Scientist: The target is a DUF2283 domain-containing protein from a Chloroflexota bacterium: MEPVKFERQFRTPSSEGYYVTQGDERIGRVDLHFASDVVYATLVVEVDVDEDDVQDIIEQVDEELVLSADVPREDFLVTVYRGKDLGFYSDDFFGEEEEEDEEDF

The starting binder is an antibody Fv: VH: EVQLVQSGAEVKKPGSSVKVSCKASGGSFSFSVVSWVRQAPGQGLEWMGGYYALDRQTNYAQKFQGRVTITADESTSTAYMELSSLRSEDTAVYYCARTGTTISEGDIKDIGGLVYWGQGTLVTVSS VL: DIQMTQSPSSLSASVGDRVTITCRASQSIRDYLNWYQQKPGKAPKLLIYDADKLLSGVPSRFSGSGSGTDFTLTISSLQPEDFATYYCQQDFKGTWTFGQGTKLEIK

Predicted structure:
């Protein structure tokens, strides 16, 4: 499959979340948790892919988002789902969702 | 448009504390990181600490650990920085600054850099 | 904390010159590297985020490159308004760090 791109949604000191895109299309997301010696990921694929495509995405996540960091990585644990994005929700959130589009500067 | 408006200049004596406020108008608070950055006269920029709004975690540069406290009041969109045990070398302009976020059709994307800056607050510490 | 070292500390160049400023991190920060411009008496202004992404409204003569530990800001054709001090800043993980700055003077 053609390489994907990662667009960061959020970050904390120990976690990152990304949209996964191919061309102009959103095809999934990946969330990463950086534990002491292990990186745990949840990958959601929102399009039809075969096992080879899933493996390619996992390898790309590992190379671009995990191995490129200077952090301990004794294992990379990935849980993969096929799913559909049903929306974004927050505890606070009519106020945050009321924020209008803010383009890159 | 996001604007960050800081409290006014202060003159302090050594050993005292200062608390600077930074009120945001416009923009989303929840996915931003609010940083406090200072600049002594003729010197470079120095990151003091930041508040990650998403998980409400506050982190400090090692140099300031134990002297700086950063807090936020989300109901008023106001961040605070308090620096204690002031010395003359703490004389500086103190900036608040925030990361940017793009929001489009249910997507939220982190820009990463400090897009929005307050006007700066001069704190002068003199004996 | 991750140390950021800029080079050079200052430089002089002429209008139209290609200018390169470098920044080195003490450990890998992936692409979590931002570049700022600051003019006297003003707050810093973000130019480049995530190492190579140009903020909207910033002139295309500015560009960034690098990943890991070594990063570069380039001004392809220096303009009179580019006279300023430039800072790199890493925002990897929980604590952040600025470089010491590079003062760009126009001959």
């Amino acid at each position: 499959m053609e390489p994907v791109k990662f667009e960061r949604q959020f970050r904390t000191p120990s976690s990152e979340g990304y949209y996964v895109t191919q061309g102009d299309e959103r095809i999934g997301r990946v969330d990463l948790h950086f534990a002491s010696d292990v990186v745990y990921a949840t990958l959601v694929v929102e399009v039809d892919v075969d096992e080879d495509d899933v493996q390619d995405i996992i390898e790309q996540v590992d190379e671009e988002l995990v191995l490129s960091a200077d952090v301990p990585r004794e294992d990379f644990l990935v849980t993969v789902y096929r799913g559909k994005d049903l929306g974004f929700y927050s505890d606070d959130f009519f106020g945050e969702e009321e924020e209008e589009d803010e383009e890159d500067f | 448009e996001v604007q960050l408006v800081q409290s006014g200049a202060e003159v302090k004596k050594p050993g005292s504390s200062v608390k600077v406020s930074c009120k945001a108008s416009g923009g989303s608070f929840s996915f931003s990181v609010v940083s406090w950055v200072r600049q002594a006269p003729g010197q470079g920029l120095e990151w003091m600490g930041g508040y990650y709004a998403l998980d409400r975690q506050t982190n400090y540069a090692q140099k300031f650990q134990g002297r700086v406290t950063i807090t936020a009041d989300e109901s008023t969109s106001t961040a605070y920085m308090e620096l204690s045990s002031l010395r003359s070398e703490d004389t500086a302009v103190y900036y608040c600054a925030r990361t940017g976020t793009t929001i489009s059709e249910g997507d939220i994307k982190d820009i990463g850099g400090l897009v929005y800056w307050g006007q700066g607050t001069l704190v002068t510490v003199s004996s | 904390d991750i140390q950021m070292t800029q080079s050079p500390s200052s430089l002089s160049a002429s209008v139209g010159d290609r200018v390169t400023i470098t920044c080195r991190a003490s450990q890998s920060i992936r692409d979590y590297l931002n570049w700022y411009q600051q003019k006297p008496g003003k707050a810093p202004k973000l130019l480049i985020y995530d190492a190579d992404k140009l903020l909207s409204g910033v002139p295309s003569r500015f560009s960034g490159s690098g990943s890991g530990t070594d990063f570069t800001l380039t001004i392809s054709s220096l303009q009179p308004e580019d006279f300023a001090t430039y800072y790199c800043q890493q925002d990897f993980k929980g604590t952040w760090t600025f470089g010491q700055g590079t003062k760009l003077e126009i001959k």

Where do they meet?

Colleague: Numbering sequentially along each chain, the site centers on the target's strand from R8 to T12, with P13 just beyond. Around it lie E16, Y18, Y19 and R26 on other strands, a helix and loop from L65 to D70, F88, and an acidic tail ending in F105. All the structures and binding effects here come from computation, not from laboratory measurement.

Scientist: Take light Y32F, in CDR-L1. The tyrosine rests against the target's R8 and hydrogen bonds to E16 and Y18. What happens?

Colleague: Predicted binding is improved, and this mutant becomes the parent. Phenylalanine keeps the R8 contact, gives up the hydrogen bonds, and the pose shifts. The ring seems to be the useful part; the hydroxyl may not repay the cost of shedding its water.

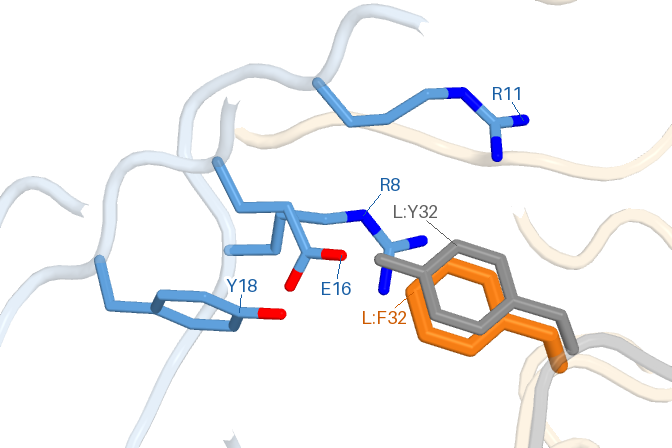
Light Y32F near target R8, R11, E16 and Y18, with the old side chain gray, the new one orange and the target's residues blue. These views use one predicted model apiece and draw its polar contacts as dashes; the text counts only contacts that most of the models share.

Scientist: What about heavy S30D with heavy G112I? S30, in CDR-H1, makes no steady contact, while the backbone of G112, in CDR-H3, hydrogen bonds to the target's R11.

Colleague: Predicted binding is greatly reduced. No reliable pose emerges, so there are no new contacts to read. A branched side chain may not fit where glycine approaches R11, but the aspartate could also be responsible.

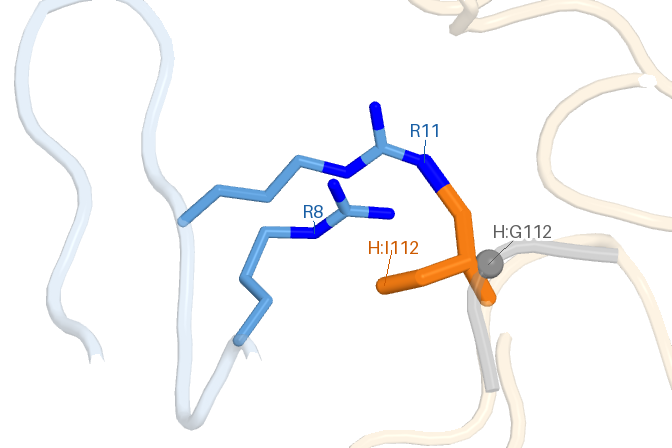
Heavy G112I with target R8 and R11.

Scientist: And heavy Y52H with heavy T102S? Y52, in CDR-H2, lies against the target's T12 and P13. T102, in CDR-H3, has no lasting contact.

Colleague: This pair reduces predicted binding. Neither new residue holds onto the target, the pose moves, and heavy L54, D55 and Q57 lose contacts with F10, T12 and P13. The large ring may steady that whole loop, though this mutant cannot separate the substitutions.

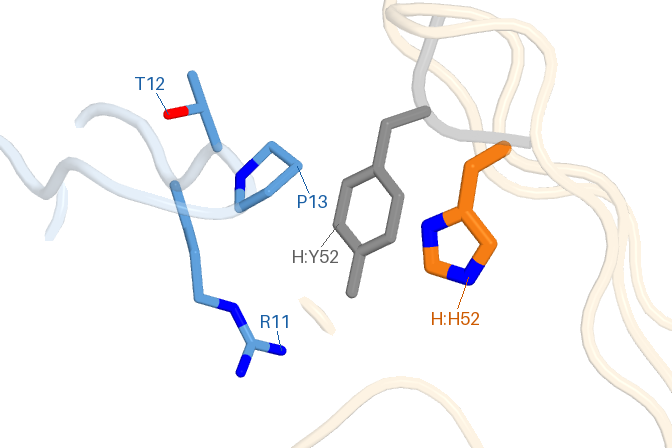
Heavy Y52H with target R11, T12 and P13.

Scientist: Next is heavy L54I with heavy D107V. L54 packs against the target's F10 and T12; D107, in CDR-H3, touches Y19 and forms a salt bridge with R26.

Colleague: Predicted binding is reduced. Isoleucine keeps F10 but loses T12, and valine keeps Y19 but cannot pair with R26. Either loss could account for it.

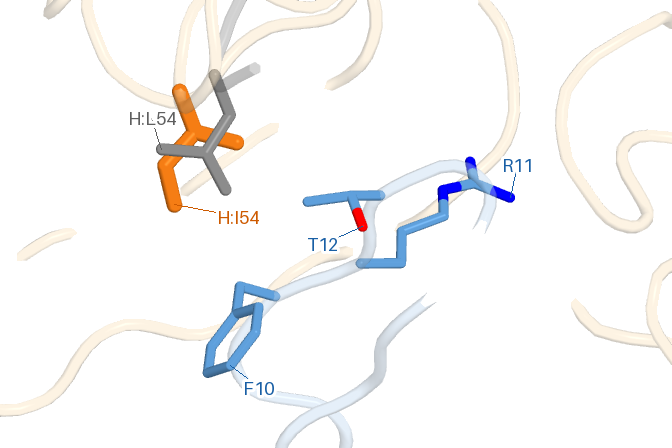
Heavy L54I with target F10, R11 and T12.

Scientist: How does heavy Y52N fare, replacing the ring that covers T12 and P13?

Colleague: It reduces predicted binding. Asparagine finds no steady contact, and in the shifted pose heavy L54 leaves F10 and T12. A small polar group probably cannot replace the broad surface a ring offers to proline.

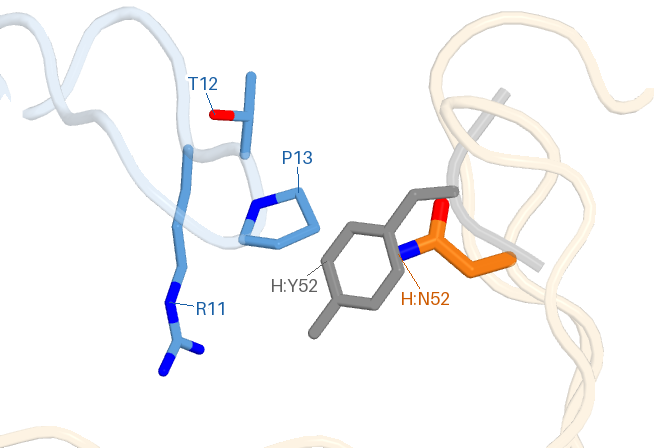
Heavy Y52N with target R11, T12 and P13.

Scientist: Consider heavy G112R with heavy Y116F. G112 has that backbone bond to R11, and Y116, also in CDR-H3, has no steady contact in this parent.

Colleague: Here predicted binding is sharply reduced. The arginine hydrogen bonds to the backbone of R11 but brings one positive charge close to another. The pose changes, CDR-H2 loses contacts with F10 and T12, and F116 stays unengaged. Both bulky replacements of G112 suggest crowding, though neither comes alone.

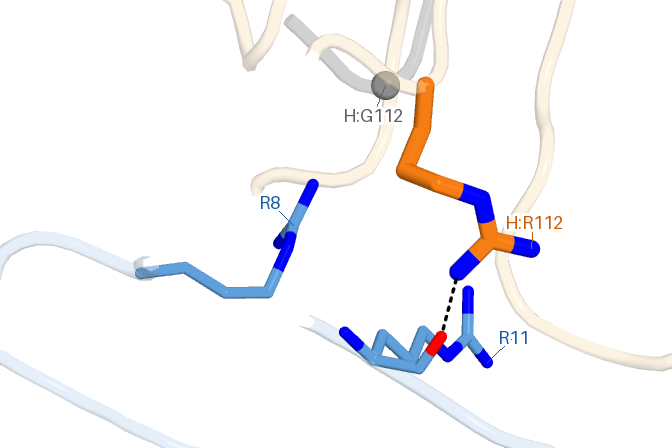
Heavy G112R with target R8 and R11.

Scientist: What of heavy L54V alone, shortening the side chain that rests on F10 and T12?

Colleague: Predicted binding is strongly reduced. Valine only grazes T12, the pose shifts, and heavy Y52, D55 and Q57 lose contacts too. In this parent, leucine's reach seems to help seat the loop.

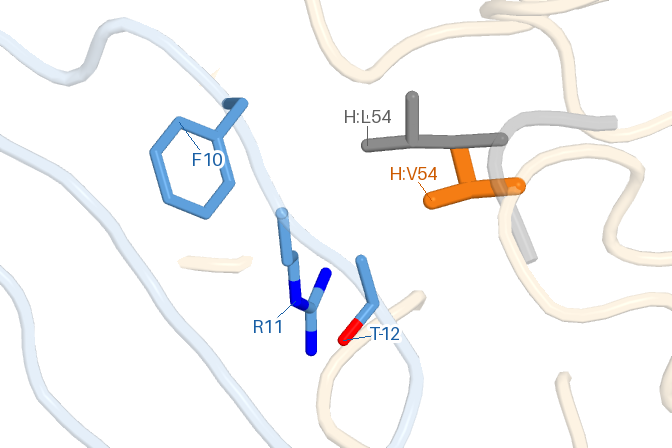
Heavy L54V with target F10, R11 and T12.

Scientist: And heavy Y52H by itself, at the same T12 and P13 contact?

Colleague: Predicted binding is reduced, so the earlier drop needs no help from T102S. Histidine reaches P13 this time but not T12, and the pose moves. Its smaller, more polar ring probably covers the patch less well.

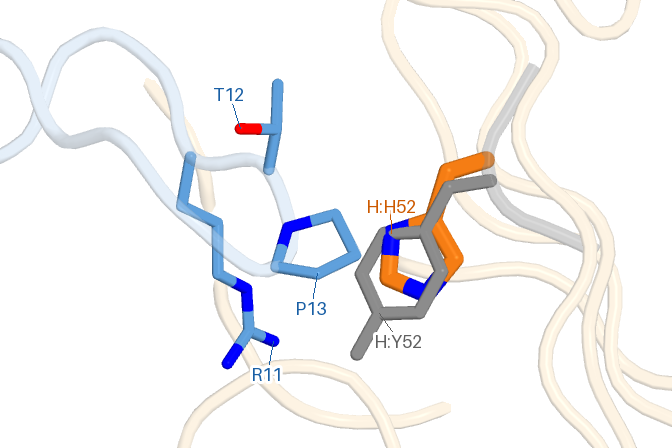
Heavy Y52H with target R11, T12 and P13.

Scientist: Now heavy E105D with heavy D107E, both in CDR-H3. E105 has no steady partner, and D107 contacts Y19 and R26.

Colleague: Predicted binding is essentially unchanged, and the parent stays. Heavy D105 is still free, while E107 keeps both the Y19 packing and the R26 salt bridge. Either acid apparently reaches the arginine.

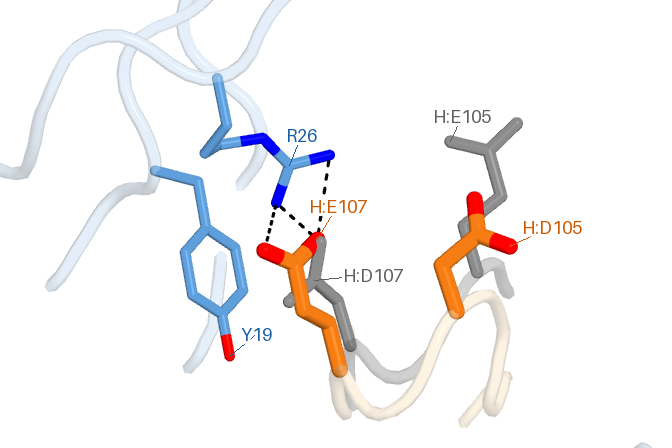
Heavy D107E and E105D with target Y19 and R26.

Scientist: What about heavy Y52F with heavy E105G? Again, the tyrosine sits on T12 and P13, and the glutamate holds nothing steadily.

Colleague: Together they improve predicted binding, and both are carried forward. Phenylalanine keeps T12 and P13, so the hydroxyl looks dispensable. Glycine makes no steady contact, but may relax the loop or ease repulsion from this acidic target. The contacts don't explain the gain, and neither substitution can be credited alone.

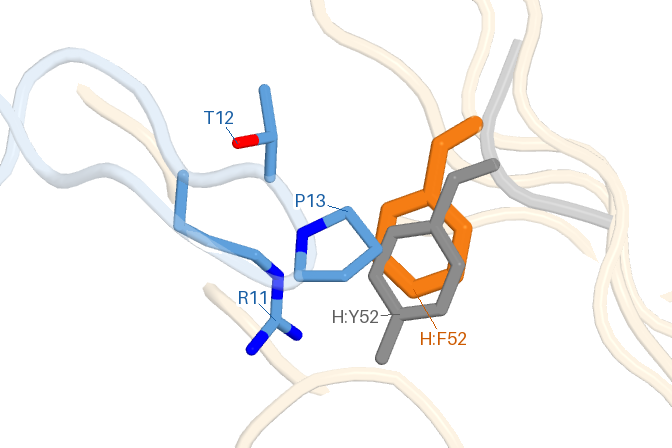
Heavy Y52F with target R11, T12 and P13.

Scientist: Take heavy T101N with light K93Q. T101, in CDR-H3, has no stable contact, and K93, in CDR-L3, brushes the target's P13, E16 and F34.

Colleague: Predicted binding is improved, making this the new parent. Asparagine stays unengaged, and glutamine just skims P13, F34 and V71. The pose adjusts, bringing heavy I111 and V115 onto the target's F105 and light Q27 onto D70. The benefit may be indirect, and could come from either substitution.

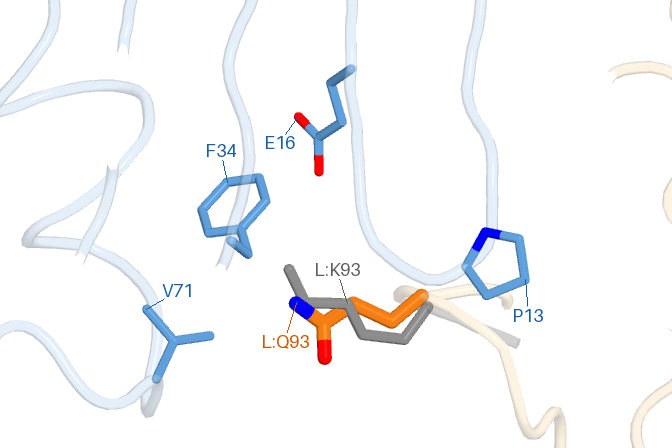
Light K93Q with target P13, E16, F34 and V71.

Scientist: How about heavy D55E with heavy D110E? D55 touches T12. D110, in CDR-H3, packs against R8, pairs its backbone with those of R8 and Q9, and forms salt bridges with R8 and R11.

Colleague: The result is reduced predicted binding. Heavy E55 adds a hydrogen bond to T12, and E110 keeps the backbone bonds and salt bridges, now packing against R11. However, heavy I111, V115 and light L55 all leave the target's F105. The longer acids may disturb the fit enough to lose that hydrophobic contact.

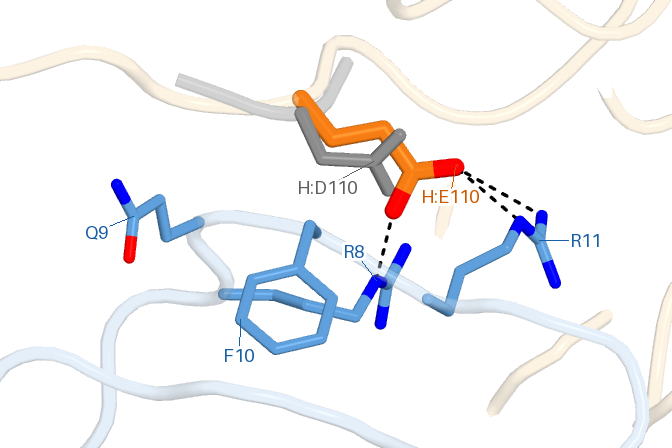
Heavy D110E with target R8, Q9, F10 and R11.

Scientist: And heavy L54K with heavy G106W? L54 lies on F10 and T12, while G106, in CDR-H3, makes only glancing contact with F88.

Colleague: Predicted binding is reduced. Tryptophan settles against G87 and F88, but lysine leaves F10 and T12 and merely brushes S90 and D92. A charge probably suits the F10 patch poorly, although the tryptophan may carry its own cost.

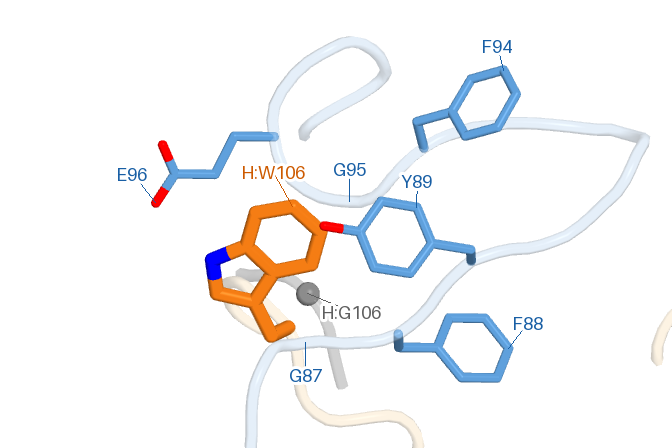
Heavy G106W with target G87, F88, Y89, F94, G95 and E96.

Scientist: What does heavy K109R do? In this parent, that CDR-H3 lysine only skims R8 and Q9.

Colleague: It leaves predicted binding about unchanged, so lysine stays. Arginine is similarly loose against R8, Q9 and Y19, which suggests this position accepts either base.

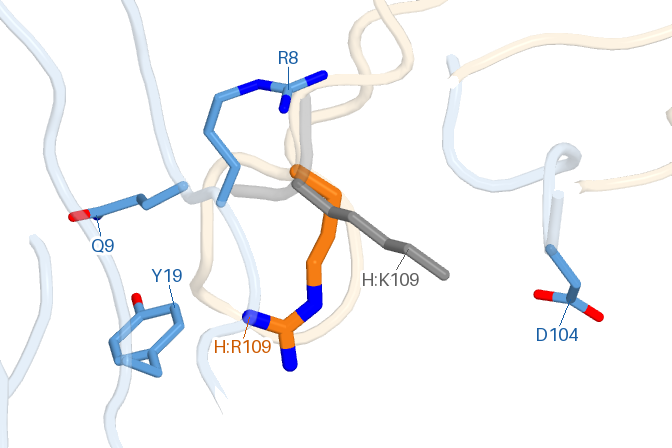
Heavy K109R with target R8, Q9, Y19 and D104.

Scientist: Consider heavy L54V with light S56N. The leucine contacts F10 and T12, and the serine, in CDR-L2, rests on the target's F105.

Colleague: Predicted binding is virtually unchanged, and neither is kept. Asparagine only grazes E103, D104 and F105, but valine now reaches both F10 and T12. Its earlier penalty therefore seems to depend on context: the parent now has heavy F52 and a different pose, and S56N might also compensate.

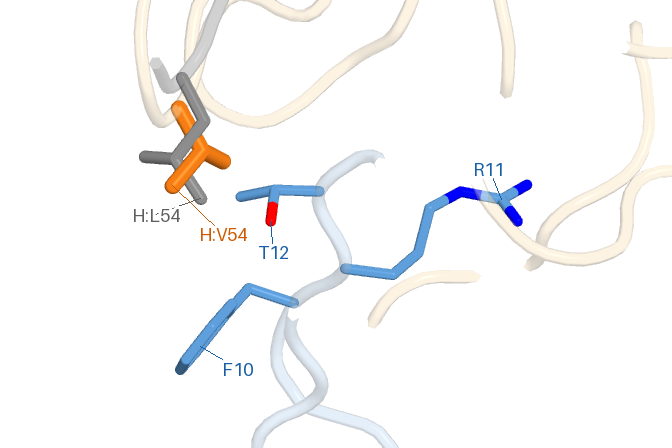
Heavy L54V with target F10, R11 and T12.

Scientist: Which design comes out best overall?

Colleague: The one with light Y32F and K93Q and heavy Y52F, T101N and E105G. Its predicted binding is greatly improved over the start, and its interface is modelled with confidence: VH: EVQLVQSGAEVKKPGSSVKVSCKASGGSFSFSVVSWVRQAPGQGLEWMGGYFALDRQTNYAQKFQGRVTITADESTSTAYMELSSLRSEDTAVYYCARTGNTISGGDIKDIGGLVYWGQGTLVTVSS VL: DIQMTQSPSSLSASVGDRVTITCRASQSIRDFLNWYQQKPGKAPKLLIYDADKLLSGVPSRFSGSGSGTDFTLTISSLQPEDFATYYCQQDFQGTWTFGQGTKLEIK

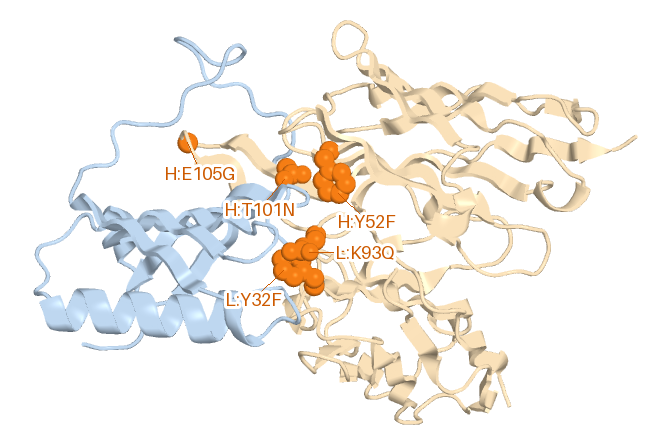
The whole final complex, with the target pale blue, the binder pale orange and the side chains that differ from the start as orange spheres.

Scientist: So what does this target want from a binder?

Colleague: The predictions favor acids facing its arginines: heavy D110 at R8 and R11, light D50 at R8, light D91 at R11, and either acid at heavy 107 for R26. Light R30 answers E16, Y18 and the helix. Of these, only heavy 107 and 110 are varied, so the rest are inferred from contacts.

They also favor phenylalanine at light 32 against R8, a six-membered aromatic ring at heavy 52 over T12 and P13, and a hydrophobic side chain at heavy 54 against F10, most dependably leucine. Heavy F31 and I108 cover the target's F88, while heavy I111, V115 and light L55 gather around its F105.

They argue against smaller polar residues at heavy 52. Less certainly, since these come in pairs, they disfavor bulk or positive charge at heavy 112, lysine at heavy 54, removing the acid at heavy 107, and lengthening the acids at heavy 55 and 110 together.